Scientist: The target is a tetratricopeptide repeat protein from Glaesserella parasuis: MTLRKTLLSTLLLSFAIASNVYAETAEEKFNRAYQYIEQENYQVAFPLFKELAEQGVAQAQAILGLMYKEGDGVKQNYHQAFKWFQKAAEQGDKNAQLYLGFMYYDGEGVRQDYHQAAKWFQKAAEQGDVMAQNNLGVMYSDGQSVRQDYHQAVKWYQKRRNKGTHRLNLI

The starting design is a 63-residue minibinder: MKKTKEQKEIEKAFKRLLEFVYKNGISRKEARKLFKAFWKEYGKYMSPELLESIVFVLRYLKR

Here is the predicted structure of the unmutated complex.
């Protein structure tokens, strides 16, 4: 083994060791980022979630989508919000599926499409998302993009518990 | 993902709080106070999935 190869291997190993000593785990970064969200310190939270989202972490992609939608720590941008929600929703993230449904419903960052909205709400509702279940109930009750069907409306309302009827405004 | 016993119990409590808010017609402002208090009390025990969910609930309730 040549001296040049030995030296390069040593330098690469030293760099890897130094990186590990100072590397923050994804979980530690995630926890720090959520603490900043709790404090409403969005300017500091945004780059942390952006880094995790770019690494493919579905939960971070969902949060980044929300930050773009609301303008939290970044200039509001519905197209970016839609893009990040779509990535997270395709990974099965139920919050992203719910919000992708809202974006199709309202036509934000994507052309309005009630059929797509219902499809994404269905996916989130099947994962137990309470808000998606309620919104689907409203859509079936009103006949929005699905044939009006009180049996389906009751079905989705009943998944939440059988004590009384709850009403949510689809926004 | 693997959830601890504590994470599962807090998730159940979160779902109960959501049901309580819906059942009793709690205003968005008051519901937001309840979820903020929930986060302050239980946040260090929450799974990543639940931390994400409470962010979305709080934003949904913001008016």
């Amino acid at each position: 083994m040549t001296l040049r190869k030995t030296l390069l291997s040593t330098l690469l190993l030293s760099f890897a060791i130094a990186s590990n000593v100072y590397a923050e785990t994804a979980e530690e970064k995630f926890n720090r980022a959520y603490q900043y969200i709790e404090q409403e310190n969005y300017q500091v939270a945004f780059p942390l979630f952006k880094e995790l989202a770019e690494q493919g972490v579905a939960q971070a992609q969902a949060i980044l989508g929300l930050m773009y939608k609301e303008g939290d720590g970044v200039k509001q941008n519905y197209h970016q919000a839609f893009k990040w929600f779509q990535k997270a929703a395709e990974q099965g993230d139920k919050n992203a599926q719910l919000y992708l449904g809202f974006m199709y419903y309202d036509g934000e960052g994507v052309r309005q499409d009630y059929h797509q909205a219902a499809k994404w709400f269905q996916k989130a509702a099947e994962q137990g998302d309470v808000m998606a279940q309620n919104n689907l109930g409203v859509m079936y009750s009103d006949g929005q993009s699905v044939r009006q069907d009180y049996h389906q409306a009751v079905k989705w309302y009943q998944k939440r518990r059988n004590k009384g009827t709850h009403r949510l405004n689809l926004i | 993902m693997k959830k601890t016993k504590e994470q599962k119990e807090i998730e159940k409590a979160f779902k109960r709080l959501l049901e309580f808010v819906y059942k009793n017609g709690i205003s968005r402002k008051e519901a937001r106070k309840l979820f903020k208090a929930f986060w302050k009390e239980y946040g260090k025990y929450m799974s990543p999935e639940l931390l994400e969910s409470i962010v979305f609930v709080l934003r949904y309730l913001k008016r």

Where do they meet?

Colleague: Mostly along the binder's third helix, which lies against target helices bearing Tyr34, Ile37, Ile63, Leu66 and Tyr99, with acidic Glu38, Glu70 and Asp72 nearby. All structures and outcomes here are computed predictions, not measurements. Each step makes swaps in the incumbent, the best design so far, and is judged against it.

Scientist: What happens to binding if we go with Lys40 to Tyr and Glu52 to Lys?

Colleague: Predicted binding gets much weaker. Lys40 only grazes target Glu38, while Glu52 rests against target Gln59, Ile63 and Asn95, near Asp93. Lysine might seem to suit that acidic neighbour, but the variant has no reliable pose to explain the loss.

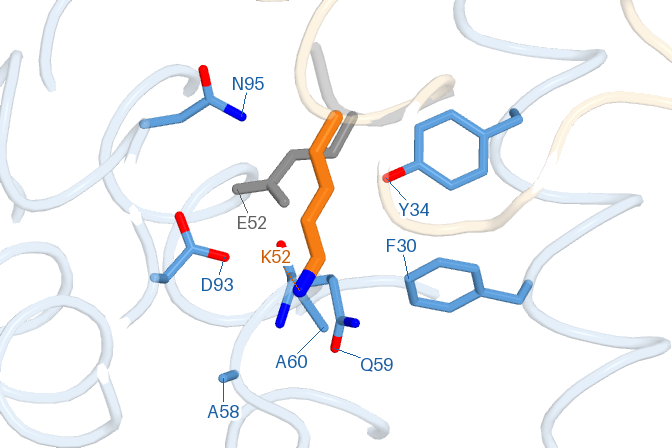
Glu52 to Lys, overlaid on the earlier pose near target Gln59, Asp93 and Asn95, with the old side chain gray, the new orange and target residues blue. In every panel, a dashed line is a polar contact in that particular model; a bond that most other predictions lack is treated as absent in the text.

Scientist: Will the target be bound less tightly after Pro48 to Glu and Leu51 to Val?

Colleague: Yes, far less tightly, in the prediction. Leu51 lies against target Tyr34, which Pro48 brushes. Shorter valine may cover that ring poorly, but the variant cannot be placed confidently, and either swap could be responsible.

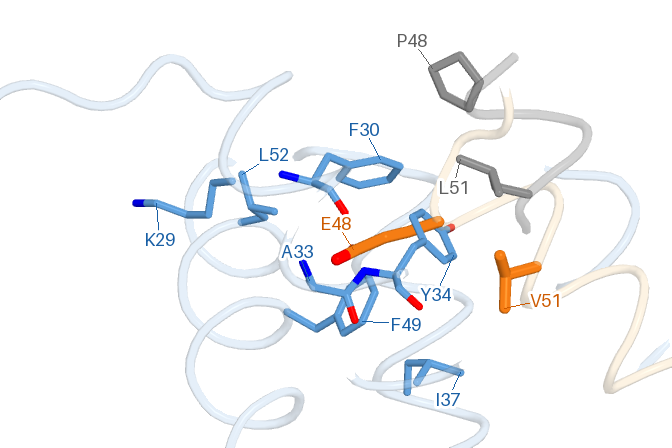
Pro48 to Glu and Leu51 to Val, overlaid on the earlier pose near target Phe30 and Tyr34.

Scientist: Is the variant with Glu19 to Met and Lys36 to Ala expected to keep, gain or lose binding?

Colleague: Likely to lose a great deal. Met19 trades faint contact with target Arg160 and Arg161 for packing against Gly164, and Ala36 gives up a salt bridge to target Glu40. The lost charges may matter, though neither is tested alone here.

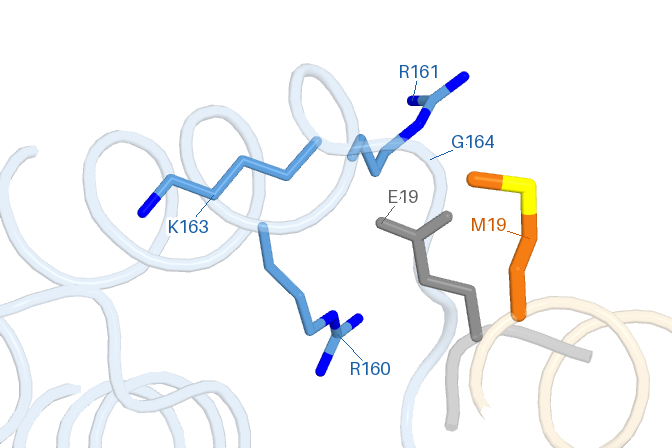
Glu19 to Met beside target Arg160, Arg161 and Gly164.

Scientist: Is Arg28 to Leu worth pursuing for binding?

Colleague: Not for binding; the prediction is about unchanged. Arg28, in the second helix, just reaches target Asn169, and leucine finds no lasting partner, so this position seems peripheral.

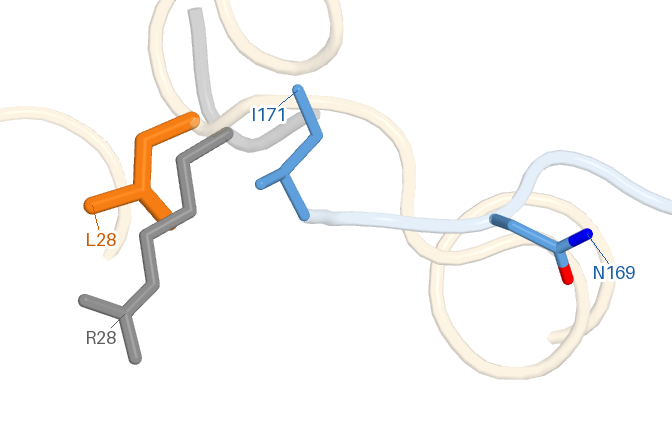
Arg28 to Leu near target Asn169 and Ile171.

Scientist: Say whether Leu18 to Phe with Glu52 to Leu raises binding.

Colleague: It doesn't; it sharply lowers predicted binding. Phe18 presses more fully on target Val130, while binder Tyr22 loses that contact. Leu52 keeps glutamate's packing partners and adds target Ala62 and Tyr34, with a backbone hydrogen bond to the latter. These richer contacts don't explain the drop.

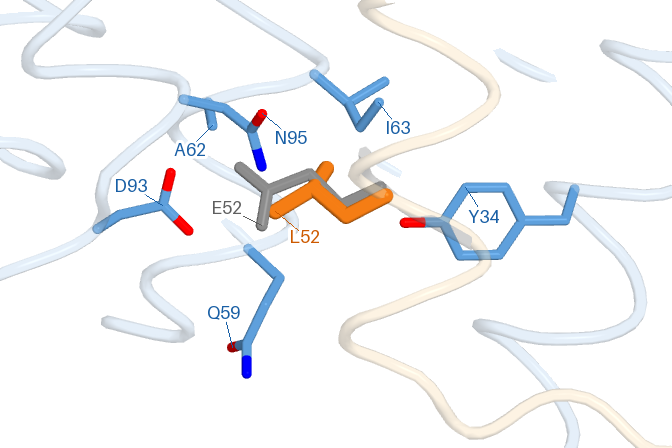
Glu52 to Leu among target Tyr34, Gln59, Ile63 and Asn95.

Scientist: Do Lys36 to Gln and Phe56 to Arg strengthen or weaken the complex?

Colleague: They greatly weaken the modelled complex, leaving no dependable pose. Phe56 fills a largely nonpolar target pocket formed by Ala62, Ile63, Leu66, Phe85, Asn95 and Tyr99. Burying a charge there is probably costly, although Lys36's bridge to target Glu40 is also sacrificed.

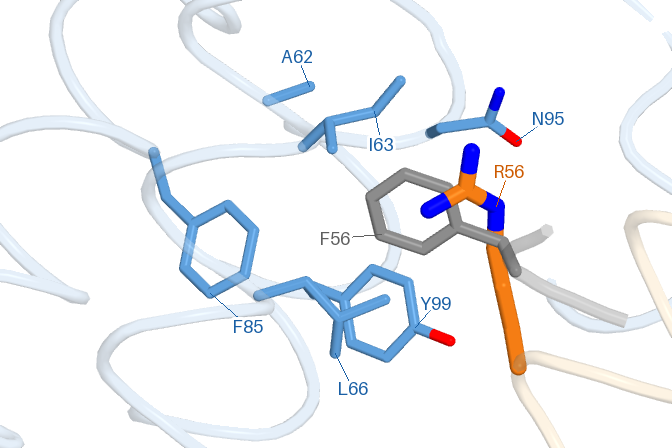
Phe56 to Arg among target Ile63, Leu66, Phe85 and Tyr99.

Scientist: What happens with Glu19 to Asp and Arg59 to Lys?

Colleague: Nothing really; predicted binding is roughly unchanged. Asp19 drops marginal contacts with target Arg160 and Arg161. Lys59 leaves target Glu70 but preserves the Leu66 packing and Asp72 salt bridge, and hydrogen-bonds to Tyr42, apparently an adequate substitute.

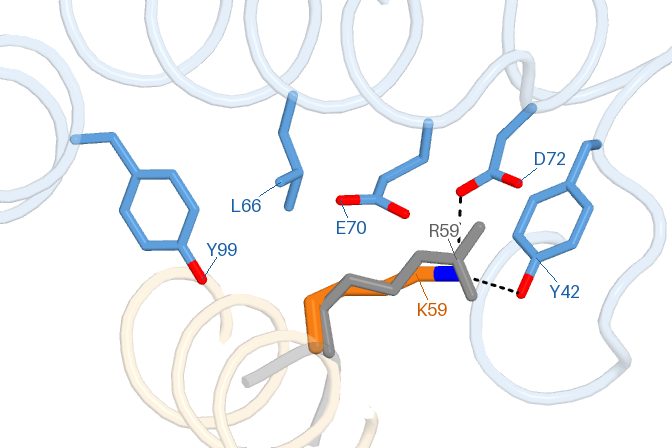
Arg59 to Lys beside target Tyr42, Leu66 and Asp72.

Scientist: Will the target be held less tightly after Tyr22 to Ile?

Colleague: No, about equally tightly, as modelled. Tyrosine leans on target Val130 and Leu168, whereas isoleucine only skims Val130 and Arg160. This first-helix ring appears dispensable.

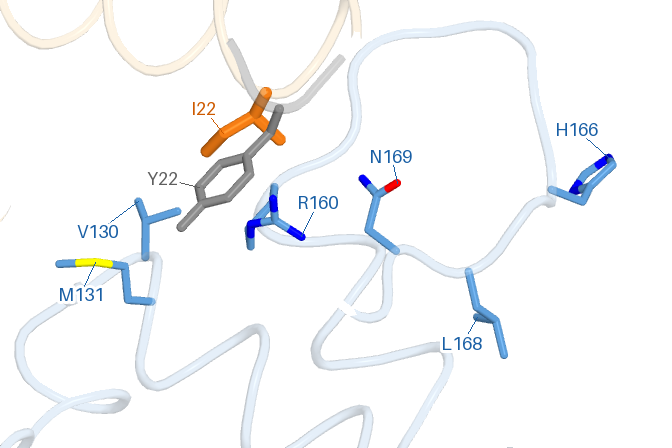
Tyr22 to Ile near target Val130, Arg160 and Leu168.

Scientist: Should we expect Leu51 to Gln to keep, gain or lose binding?

Colleague: Expect a large loss, with no trustworthy pose. This swap isolates position 51, and suggests that target Tyr34 needs a hydrophobic partner there, which a polar amide cannot supply.

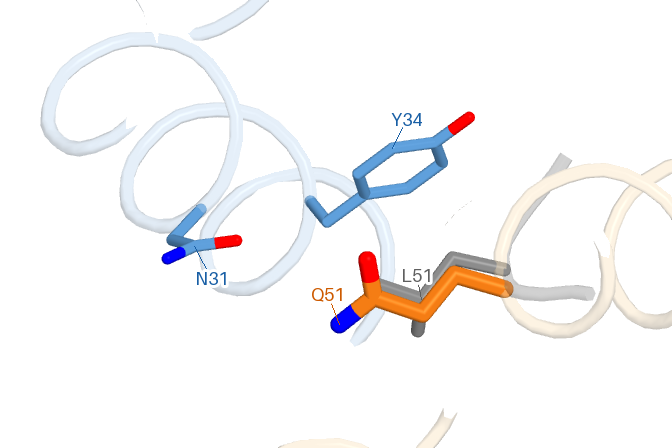
Leu51 to Gln beside target Asn31 and Tyr34.

Scientist: Is Leu51 to Met with Glu52 to Ser worth pursuing?

Colleague: Yes, it is predicted to bind better, and both swaps enter the incumbent. Flexible, hydrophobic Met51 still covers target Tyr34. Ser52 stays against target Gln59, hydrogen-bonds to Asn95 and removes the negative charge near Asp93. Less repulsion may help, but the Lys52 and Leu52 variants remove that charge too, so small size and polarity could count. Neither swap earns the credit alone.

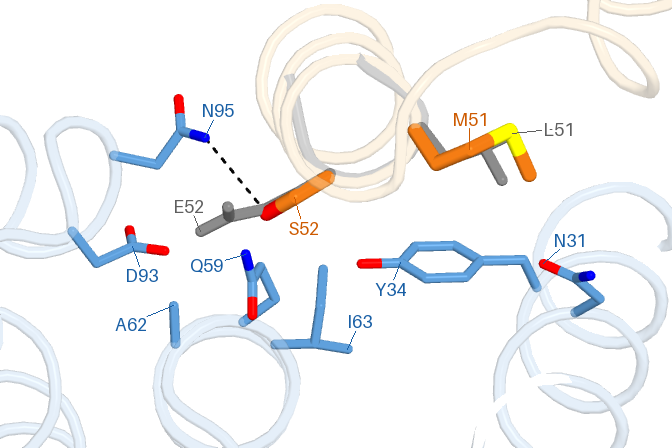
Leu51 to Met and Glu52 to Ser near target Tyr34, Gln59, Asp93 and Asn95.

Scientist: Say whether Val55 to Leu raises binding.

Colleague: It doesn't; computed binding is flat. Leucine occupies the same target patch of Tyr34, Ile37 and Ile63. Elsewhere, hydrogen bonds to target Tyr34 and Tyr99 appear while salt bridges to Glu40 vanish, perhaps cancelling out.

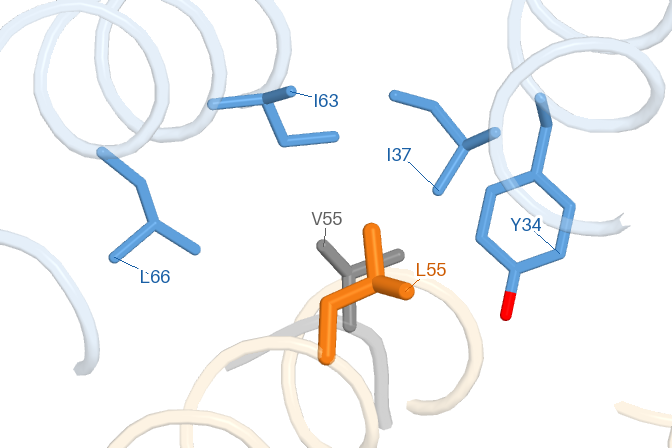
Val55 to Leu against target Tyr34, Ile37 and Ile63.

Scientist: Do Leu18 to Pro and Lys36 to Leu strengthen or weaken the complex?

Colleague: They are predicted to weaken it severely. Position 18 leaves target Val130 and merely brushes Thr165, Leu36 cannot bridge to target Glu40, and the binder shifts. Proline may distort the first helix, though its effect isn't isolated.

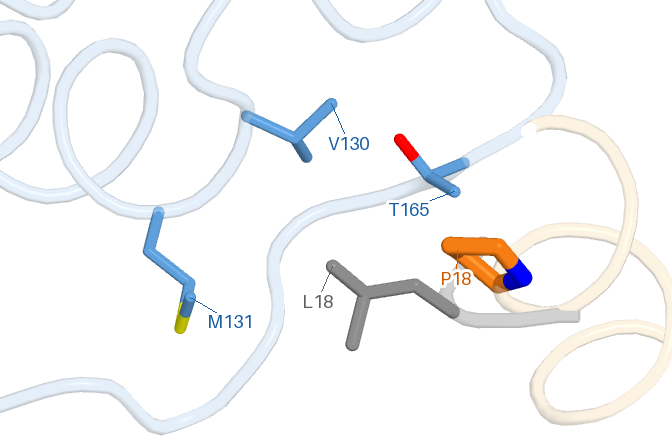
Leu18 to Pro near target Val130, Met131 and Thr165.

Scientist: What happens if we go with Lys23 to Gly?

Colleague: Predicted binding hardly moves. In the incumbent, Lys23 has no stable target partner, and glycine only grazes target His166. Binder Glu49 loses its salt bridge to target Lys94 without evident cost.

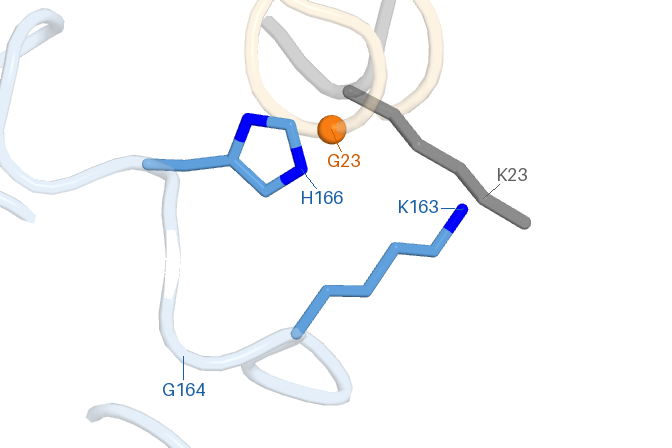
Lys23 to Gly near target Lys163, Gly164 and His166.

Scientist: Will the target be bound less tightly after Arg59 to His?

Colleague: Yes, less tightly, by prediction. The incumbent's Arg59 forms salt bridges with target Glu70 and Asp72. Histidine retains packing and hydrogen-bonds to target Glu70 and Tyr99, but, being mostly neutral, forms neither bridge. Those from binder Arg32 to target Glu40 and binder Glu49 to target Lys94 also disappear, so the cause is uncertain.

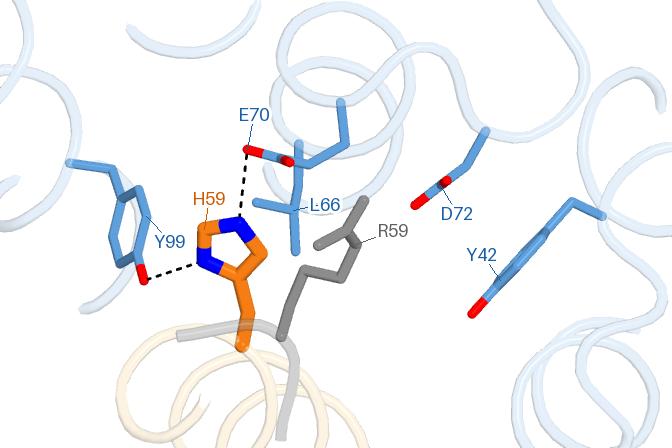
Arg59 to His beside target Glu70, Asp72 and Tyr99.

Scientist: Is Arg59 to Ala expected to keep, gain or lose binding?

Colleague: Likely to keep it. Alanine retains only target Leu66, so losing arginine's bridges cannot alone explain the histidine result. Here binder Lys62 picks up target Asp72, and binder Phe56 and Tyr60 gain backbone hydrogen bonds to target Tyr99, which may compensate.

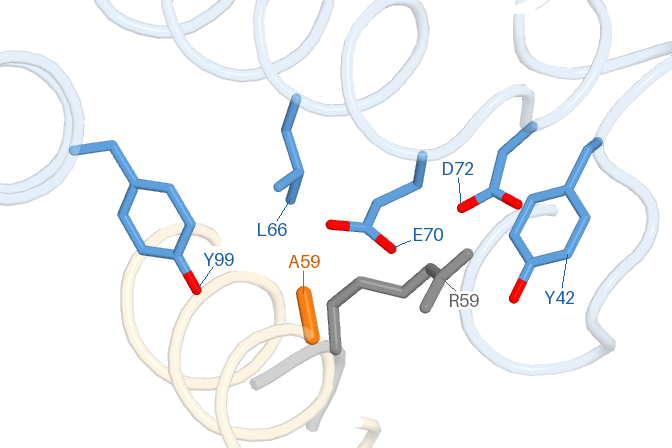
Arg59 to Ala beside target Leu66, Asp72 and Tyr99.

Scientist: Is Glu19 to Thr worth pursuing?

Colleague: Not for binding, which is modelled as about the same. A glancing contact with target Val130 gives way to one with Arg160, suggesting that position 19 needs no negative charge.

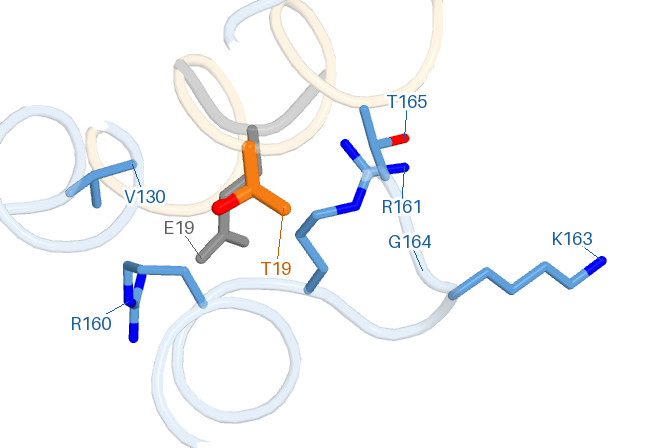
Glu19 to Thr near target Val130 and Arg160.

Scientist: Say whether Trp39 to Arg raises binding.

Colleague: It does in the prediction, and the swap joins the incumbent. Tryptophan, on the second helix, lies across target Tyr34, Ile37 and Glu38. Arginine keeps only Glu38 but forms a salt bridge with it, plausibly a better match for this acidic edge. Binder Met51 also gains target Phe30, while the bridges to target Glu40 from Lys36 and to target Lys94 from Glu49 are lost.

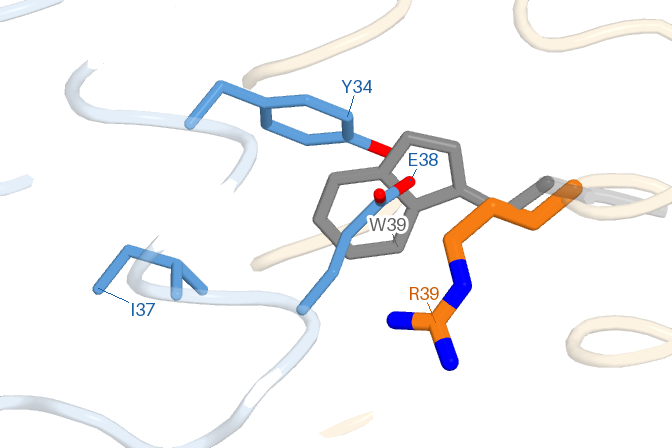
Trp39 to Arg beside target Tyr34, Ile37 and Glu38.

Scientist: Which design is best overall?

Colleague: The one carrying Trp39 to Arg, Leu51 to Met and Glu52 to Ser. It is predicted to bind far better than the start, with a confidently modelled interface: MKKTKEQKEIEKAFKRLLEFVYKNGISRKEARKLFKAFRKEYGKYMSPELMSSIVFVLRYLKR

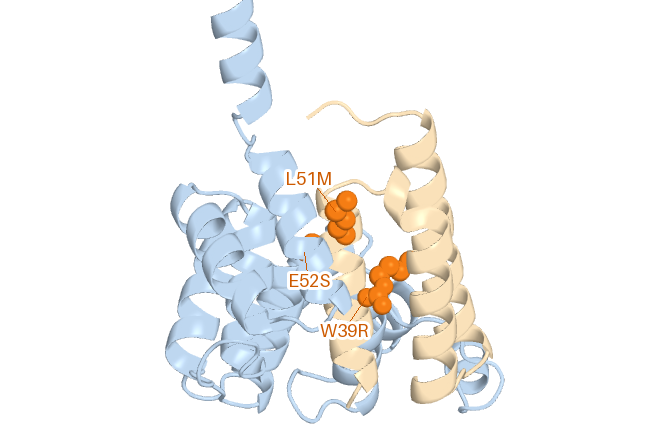
The final complex, with the target pale blue, the binder pale orange and side chains that differ from the start as orange spheres.

Scientist: What does this target want from a binder?

Colleague: The predictions favor a hydrophobic face on the third helix: Met51 on target Phe30 and Tyr34, valine or leucine at 55 against target Tyr34 and Ile37, and Phe56 in the pocket around target Leu66 and Phe85. Binder Tyr60 covers target Phe102 and Met131, though it is never varied. Around that core they favor small, polar Ser52, in combination with Met51, and positive Arg39 facing target Glu38. Binder position 59 accepts arginine, lysine or alanine, and positions 19, 22, 23 and 28 each tolerate a single swap.

They disfavor glutamine at 51 and histidine at 59. On the weaker evidence of paired swaps, they also argue against valine at 51, lysine or leucine at 52, phenylalanine or proline at 18, and a charge at 56. Every variant replacing Lys36 fares badly, but each has another swap, and the best design does without that residue's salt bridge.